Researcher: The site on this flavodoxin-like domain-containing protein mixes nonpolar side chains with charged ones and exposed backbone. A binder has to cover the greasy parts without stranding polar groups away from water. What does that ask of a nanobody?

The target sequence is: MKVLVAYATVTGNTEIIARAIASAIPGADLKKLPADLNPQDYDFIFAGFWCDKGTPDEVWQAFQKDAKARPIAYFGTMGGDPNSERGQAWVNKVAGLFPCENFKGLRVWQGKIDPKILAAMAKMPGAKPMTPERQARLDEAAKHPTAEDQAQAGAWALELLKNFRNDK

The starting nanobody is: DVQLVESGGGLVQAGGSLRLSCAASGFTLSSYNMYWGRQAPGKGREWVSGIRSIKDKLAYASSVKGRFTISRDNAKNTLYLQMNNLKPEDTALYYCARLQTDGSNAYIYWGQGTQVTVSS

A model of the two together, with the target as the first chain:
């Protein structure tokens, strides 16, 4: 089974997850988008993105258009806790943006928020006051994607491939 | 509890038509991406058609485009697949499906299926 792990990243969080997925799958190709590749050469594709405001740009959309003809799973990172109520709503919204063809799943991990974004947020009107509790949450978020997140990503990918193999 | 119950399958001659129904309960159908899939004997399950929750965007597998039409009736909380000009290769167990979320995961939740058999 020939597997592709393709990703678009801005701050490197999605690359960390993509590398963990590819490392868990013997012989998987790992490609940063844009890349000169043919999705039809692969039996299964993991497509990764970073998305605070939606999907990546036209490069990702062009890849997705062709890659969706293959069995495909999506992965991503976000600045907040993906297991929270807000994170679940975001996962549902993002999954709704993808075409239905060959969709095998989506999973999202927390990633480190860009320090420039944190600084800009602190200067906005109505910015929340810094409390010990808020600082602790920001400190915890800055650790992500953790080694545990990376291990979970590898396990998630292997489980999807196992299910795909059994469903054939 | 989420349930998807397919109906409307049966035996039909090639060139004929069938309409499949999927009664949804435990959720509002219009709030989710909904799909039809099928599994032919000795083959894996394949995607057939989908309708997105946003703007009711439709998509079809190339093998059924122009012959099958997905639709939904939000008042009845029911998804449909109108199948026209049926071919023997359309013989399969047909499944209704919903996009399901569980924490940070999203995956496809499948119904029990309804059998469609197309005789030549």
């Amino acid at each position: 089974m020939k597997v592709l792990v393709a990703y678009a990243t801005v701050t490197g969080n999605t690359e960390i997850i993509a590398r963990a997925i590819a490392s868990a799958i013997p012989g998987a190709d790992l490609k940063k988008l844009p890349a000169d590749l043919n999705p039809q050469d692969y039996d299964f594709i993991f497509a990764g993105f970073w998305c605070d405001k939606g999907t990546p740009d036209e490069v990702w959309q062009a890849f997705q258009k062709d890659a969706k003809a293959r069995p495909i799973a999506y992965f991503g990172t976000m600045g907040g806790d993906p297991n929270s109520e807000r994170g679940q709503a975001w996962v549902n919204k993002v999954a709704g943006l993808f075409p239905c063809e060959n969709f095998k799943g989506l999973r999202v991990w927390q990633g480190k928020i860009d320090p420039k974004i944190l600084a800009a947020m602190a200067k906005m009107p109505g910015a929340k006051p810094m409390t010990p509790e808020r600082q602790a949450r920001l400190d915890e978020a800055a650790k992500h994607p953790t080694a545990e997140d990376q291990a979970q990503a590898g396990a998630w990918a292997l489980e999807l491939l196992k299910n795909f193999r059994n469903d054939k | 509890d989420v349930q998807l119950v397919e109906s409307g399958g049966g035996l039909v001659q090639a060139g004929g038509s069938l309409r499949l129904s999927c009664a949804a309960s435990g959720f509002t159908l219009s709030s989710y991406n909904m799909y039809w899939g099928r599994q032919a004997p000795g083959k894996g399950r394949e995607w057939v058609s989908g309708i997105r929750s946003i703007k009711d965007k439709l998509a079809y597998a190339s093998s059924v485009k122009g012959r099958f039409t997905i639709s939904r009736d939000n008042a009845k909380n029911t998804l449909y697949l109108q199948m026209n000009n049926l071919k023997p290769e359309d013989t399969a167990l047909y499944y209704c499906a919903r996009l399901q979320t569980d924490g940070s995961n999203a995956y496809i939740y499948w119904g029990q299926g309804t059998q469609v058999t197309v005789s030549s």

Modeller: The structures and outcomes here are all computed rather than measured, so every effect on binding is a prediction. Numbering runs sequentially along each chain, not by an antibody scheme.

At the start, binder Y35, W47 and R52 gather around target C100, while CDR3 pairs its backbone with the target strand at L106 and V108. Each trial is compared with the parent, the best design up to that point.

Researcher: The first trial changes the binder from G to P at position 50, N to I at 105 and Y to Q at 107. How does it fare?

Modeller: G50 in CDR2 grazes target C100. In CDR3, N105 rests against target R107, and Y107 brushes target F103. The variant is a poorer predicted binder, so the parent stays. No reliable bound arrangement emerges, and the three effects cannot be separated.

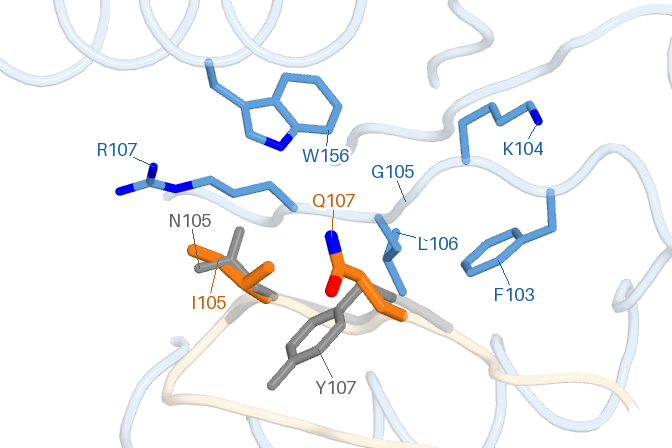
N to I at 105 and Y to Q at 107, with old side chains gray, new ones orange, and target residues including F103, R107 and W156 blue. Throughout, dashed lines are the polar contacts of just the one model drawn; a bond that most other predictions lack is treated as absent in the text.

Researcher: What about I to L at position 108?

Modeller: This CDR3 isoleucine lies against target F103. Leucine gives a better predicted binder and is carried forward. It meets the same ring, and binder N33 gains contact with target G96. Both side chains are nonpolar and equal in size, so the benefit probably comes from where they branch.

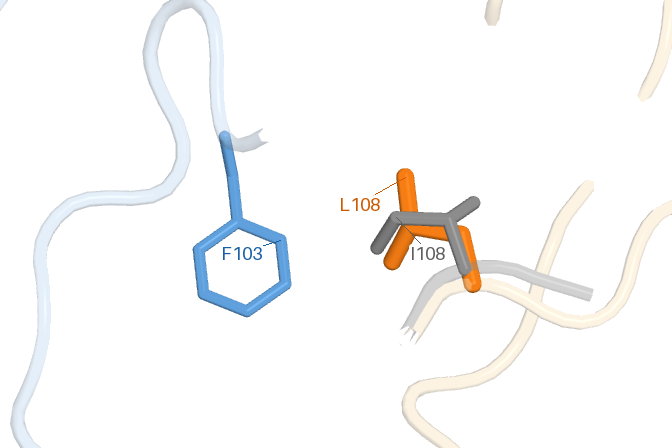
I to L at 108, beside target F103.

Researcher: And G to N at position 103?

Modeller: Binder G103, in CDR3, skims target P82, N83, Q88 and V91. With asparagine the design is a poorer predicted binder, and glycine stays. The new side chain meets target N83, but binder S104 loses its side-chain hydrogen bond to the backbone of target V108. Glycine may permit a loop shape that positions its neighbour well.

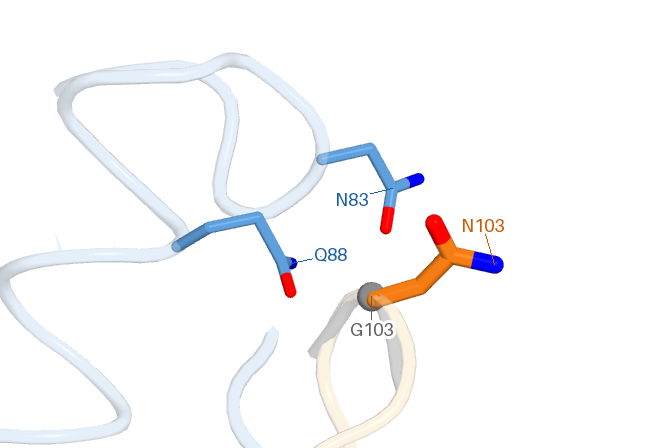
G to N at 103, with target N83 and Q88.

Researcher: What comes of Y to F at position 35, S to E at 104 and A to M at 106?

Modeller: Y35 in CDR1 contacts target C100. S104 sits against target P82 and hydrogen-bonds to N83 and V108, while A106 touches target L106 and pairs with its backbone. The combination is a far poorer predicted binder and is dropped. It has no dependable placement on the target. Longer side chains might disrupt the strand pairing, though this trial isolates none of them.

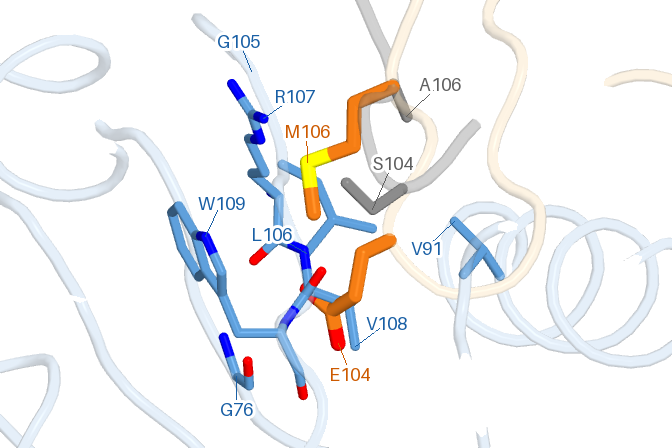
S to E at 104 and A to M at 106, laid onto the parent's pose, with target V91, L106, R107 and V108.

Researcher: How about T to S at position 101?

Modeller: T101 in CDR3 leans on N92 in a target helix. Serine makes a poorer predicted binder, so threonine is kept. The smaller residue only brushes target Q88, V91 and N92. Since both carry a hydroxyl, threonine's methyl group likely supplies useful packing.

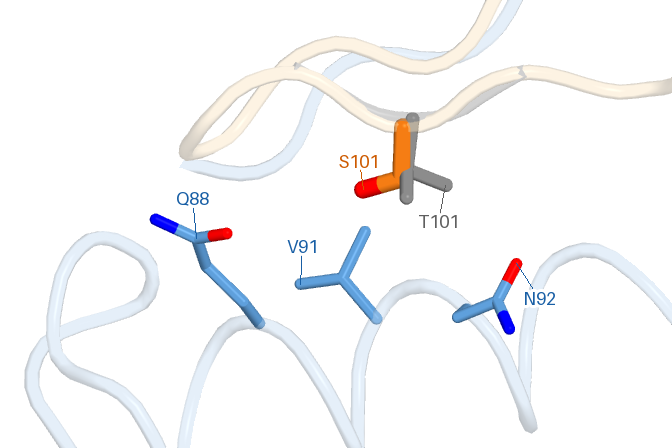
T to S at 101, with target Q88, V91 and N92.

Researcher: What happens with G to W at position 50, G to N at 103 and A to Y at 106?

Modeller: G50 lightly touches target C100, G103 lies by target N83 and Q88, and A106 pairs with target L106. The result is a much poorer predicted binder, and the parent stands. The complex is too uncertain to read. The change at 103 is unfavorable alone, and large rings at two small positions may add crowding.

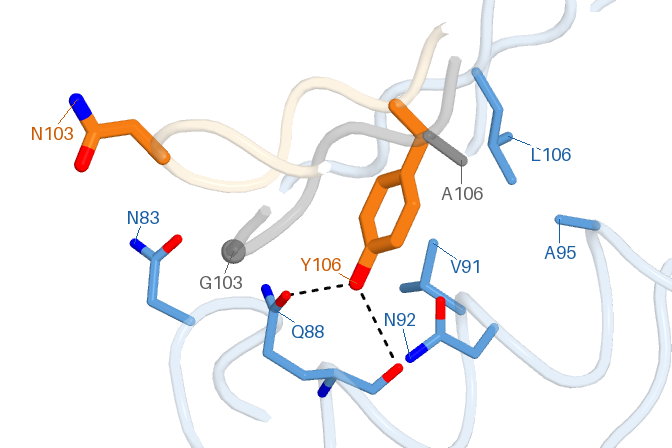
A to Y at 106 and G to N at 103, with target N83, Q88, V91 and L106.

Researcher: And L to V at position 29, K to Y at 57 and N to R at 105?

Modeller: Neither L29 in CDR1 nor K57 in CDR2 has a consistent target contact, while N105 lies against target R107. This design is a better predicted binder, and all three changes enter the parent.

V29 and Y57 make no lasting contact here. R105 lies along target R107, despite their like charges, and forms a salt bridge with target E159. Framework W47 also gains contact with target N102. The salt bridge may offset the repulsion, but no single change can take the credit.

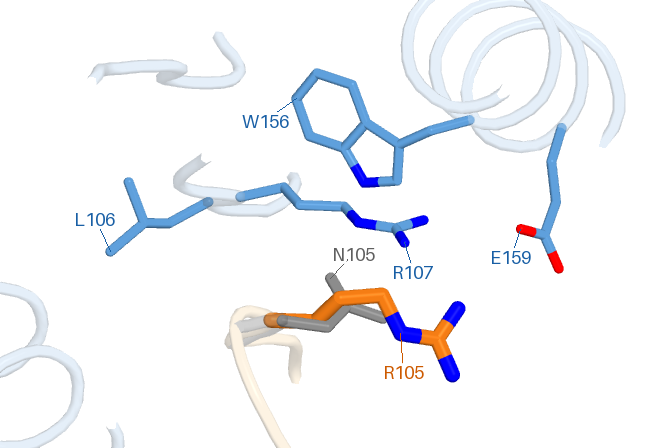
N to R at 105, with target L106, R107, W156 and E159.

Researcher: What does Y to L at position 35 do?

Modeller: The tyrosine rests on target C100. Leucine yields a far poorer predicted binder and is not kept. No trustworthy pose remains to inspect, but a shorter, branched side chain plausibly cannot replace the broad face of a ring.

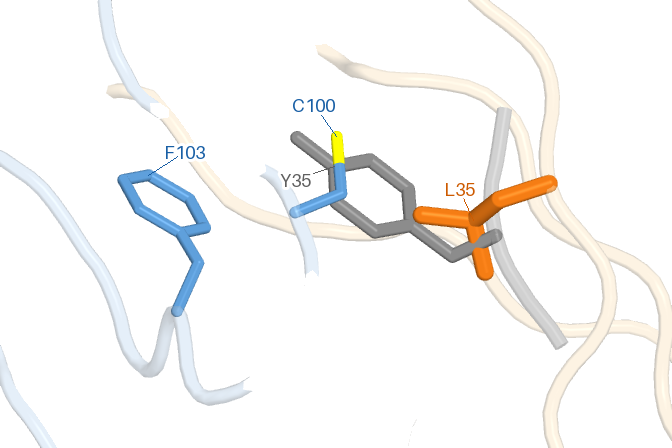
Y to L at 35, with target C100 and F103.

Researcher: How does K to D at position 55 compare?

Modeller: This CDR2 lysine has no persistent contact with the target. The aspartate variant is a far better predicted binder and becomes the parent. D55 has no steady partner either, although binder N33 now reaches target C100. The contacts do not explain so large a gain. Reversing the charge might improve longer-range electrostatics or settle the loop.

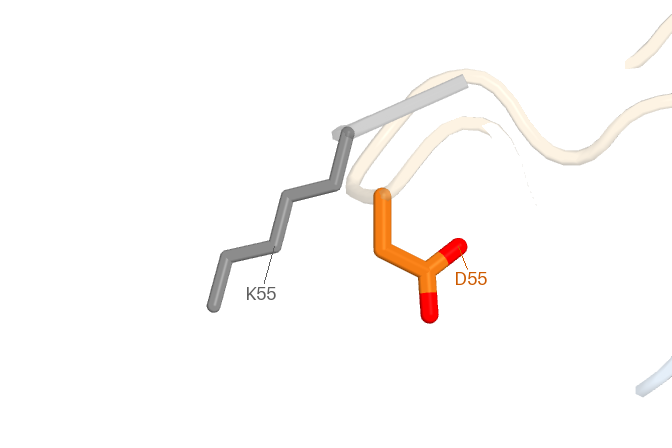
K to D at 55, with no target residue near enough to be drawn.

Researcher: What about R to I at position 52?

Modeller: R52 in CDR2 hydrogen-bonds to the backbone of target L97. Replacing it produces a much poorer predicted binder, so arginine stays. The variant cannot be placed with confidence. Isoleucine has neither the reach nor a side-chain donor for that bond, which probably accounts for the loss.

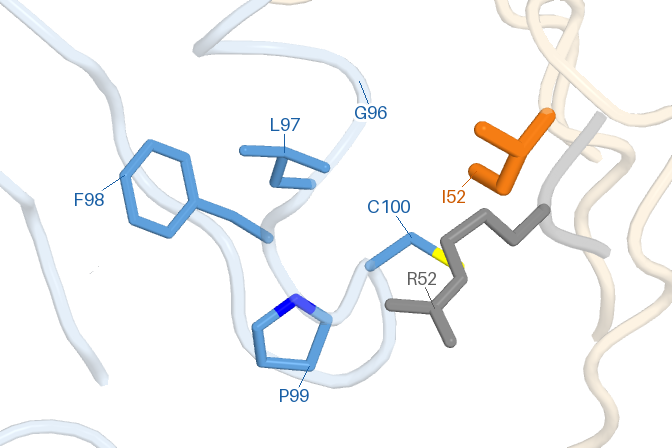
R to I at 52, with the target stretch from G96 to C100.

Researcher: Suppose the changes are I to Y at position 54, T to K at 101 and R to F at 105?

Modeller: In this parent, I54 of CDR2 touches target L97, T101 both touches and hydrogen-bonds to target N92, and R105 lies along target R107. Together the changes make a far poorer predicted binder, and none is retained. No clear binding geometry appears. Three contacts are altered at once, so any of them could be responsible.

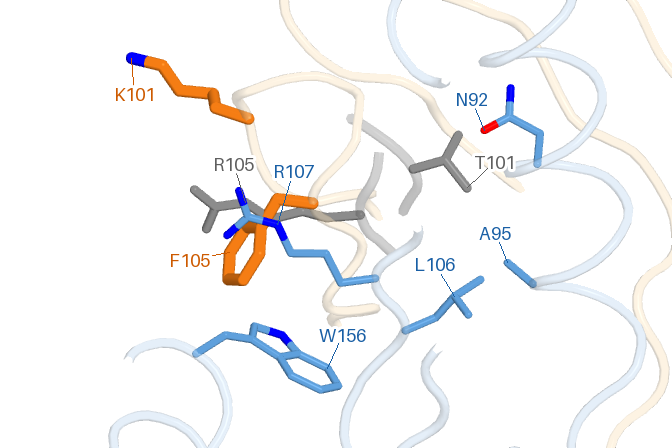
R to F at 105 and T to K at 101, with target N92, A95, R107 and W156.

Researcher: And Y to L at position 35, I to L at 54 and L to Y at 99?

Modeller: Y35 meets target C100, I54 meets target L97, and L99 in CDR3 nestles against target A95 and F103. This is a much poorer predicted binder, leaving the parent in place. Its pose is unresolved. Leucine at 35 is very costly alone, so we learn little about the other two changes.

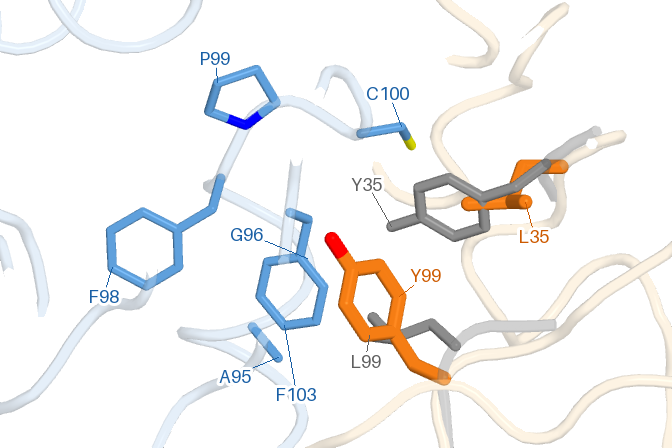
L to Y at 99 and Y to L at 35, with target A95, C100 and F103.

Researcher: What follows from R to Y at position 105?

Modeller: The arginine lies against target R107, bringing positive charges close. With tyrosine the nanobody is a poorer predicted binder, and arginine remains. Yet tyrosine hydrogen-bonds to target R107 and touches both it and W156, so the contacts do not account for the result. Perhaps attraction to target E159 matters, although that salt bridge is not seen in this parent.

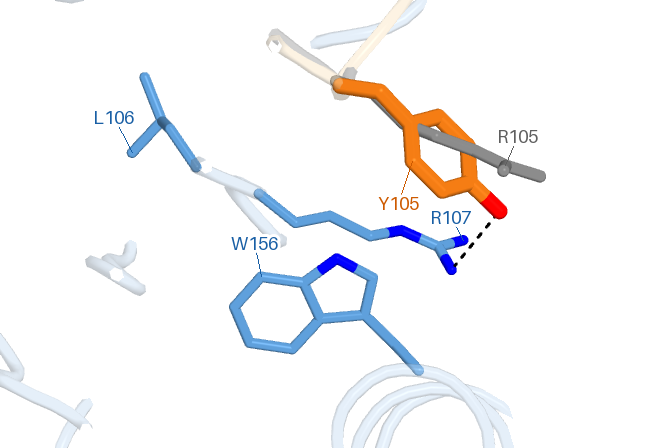
R to Y at 105, with target L106, R107 and W156.

Researcher: How about Y to H at position 57?

Modeller: In the current parent, Y57 hydrogen-bonds to target E101. The histidine variant is about as good a predicted binder, and the parent is kept. H57 only grazes that glutamate, which suggests the bond adds little, possibly because water can replace it.

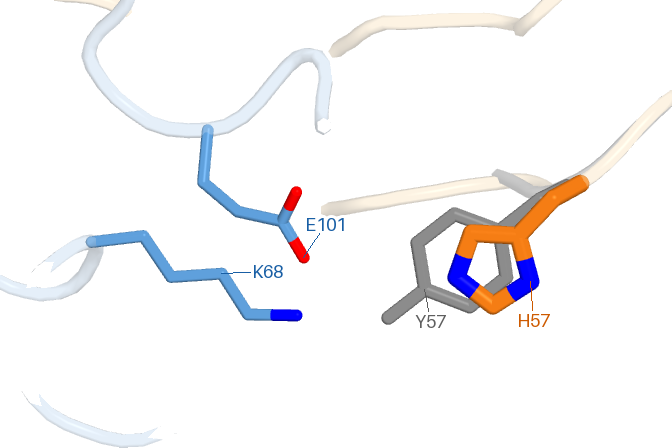
Y to H at 57, with target K68 and E101.

Researcher: And Y to F at position 35, by itself?

Modeller: Y35 still sits against target C100. Phenylalanine gives a comparable predicted binder, so tyrosine stays. F35 keeps the contact, and the salt bridge from binder R105 to target E159 reappears. Given the loss with leucine, the ring seems to matter more than the hydroxyl. The earlier loss in the combination containing F35 therefore probably involves the changes at 104 or 106.

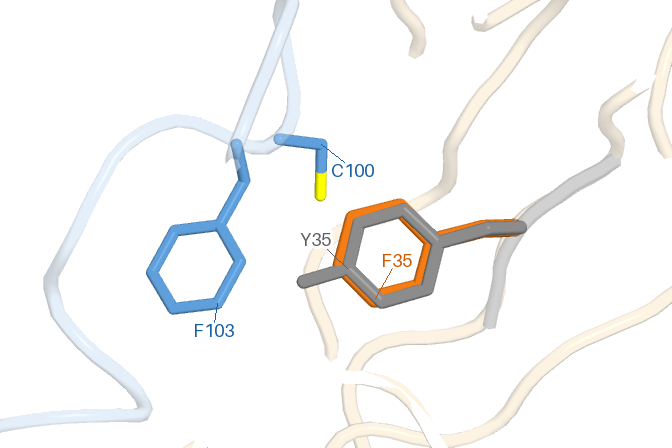
Y to F at 35, with target C100 and F103.

Researcher: Which design ranks highest overall?

Modeller: The one carrying L to V at position 29, K to D at 55, K to Y at 57, N to R at 105 and I to L at 108. It is a far better predicted binder than the start, with a confidently modelled interface.

Its sequence is: DVQLVESGGGLVQAGGSLRLSCAASGFTVSSYNMYWGRQAPGKGREWVSGIRSIDDYLAYASSVKGRFTISRDNAKNTLYLQMNNLKPEDTALYYCARLQTDGSRAYLYWGQGTQVTVSS

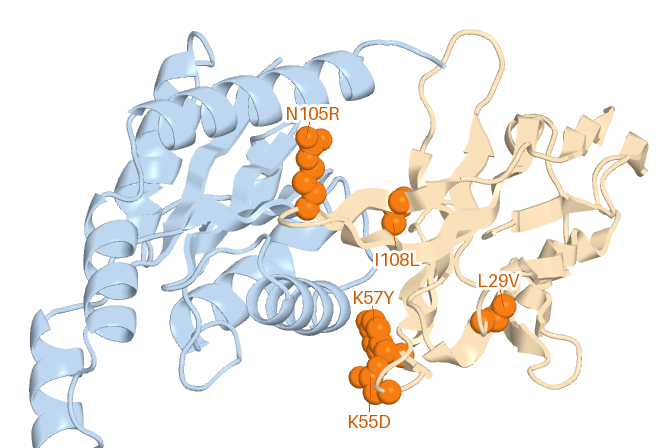
The whole final complex, with the target pale blue, the binder pale orange, and side chains that differ from the start as orange spheres.

Researcher: So what does this target want from a binder?

Modeller: Around target L97 and C100, the predictions favor an aromatic ring at binder position 35 and an arginine at 52 that can bond to backbone. Against target F103 they prefer leucine to isoleucine at 108. Binder W47, I54 and L99 add nonpolar contact, though none is tested alone.

In CDR3 they favor threonine at 101, glycine at 103 and arginine over tyrosine at 105. Small residues at 104 and 106 appear to suit the backbone pairing, on evidence from combined changes only. Outside the direct contacts, aspartate is strongly preferred to lysine at 55, while 57 accepts tyrosine or histidine.

The predictions argue against losing the ring at 35 or the arginine at 52, trimming 101, or adding bulk at the small residues where CDR3 meets the target strand.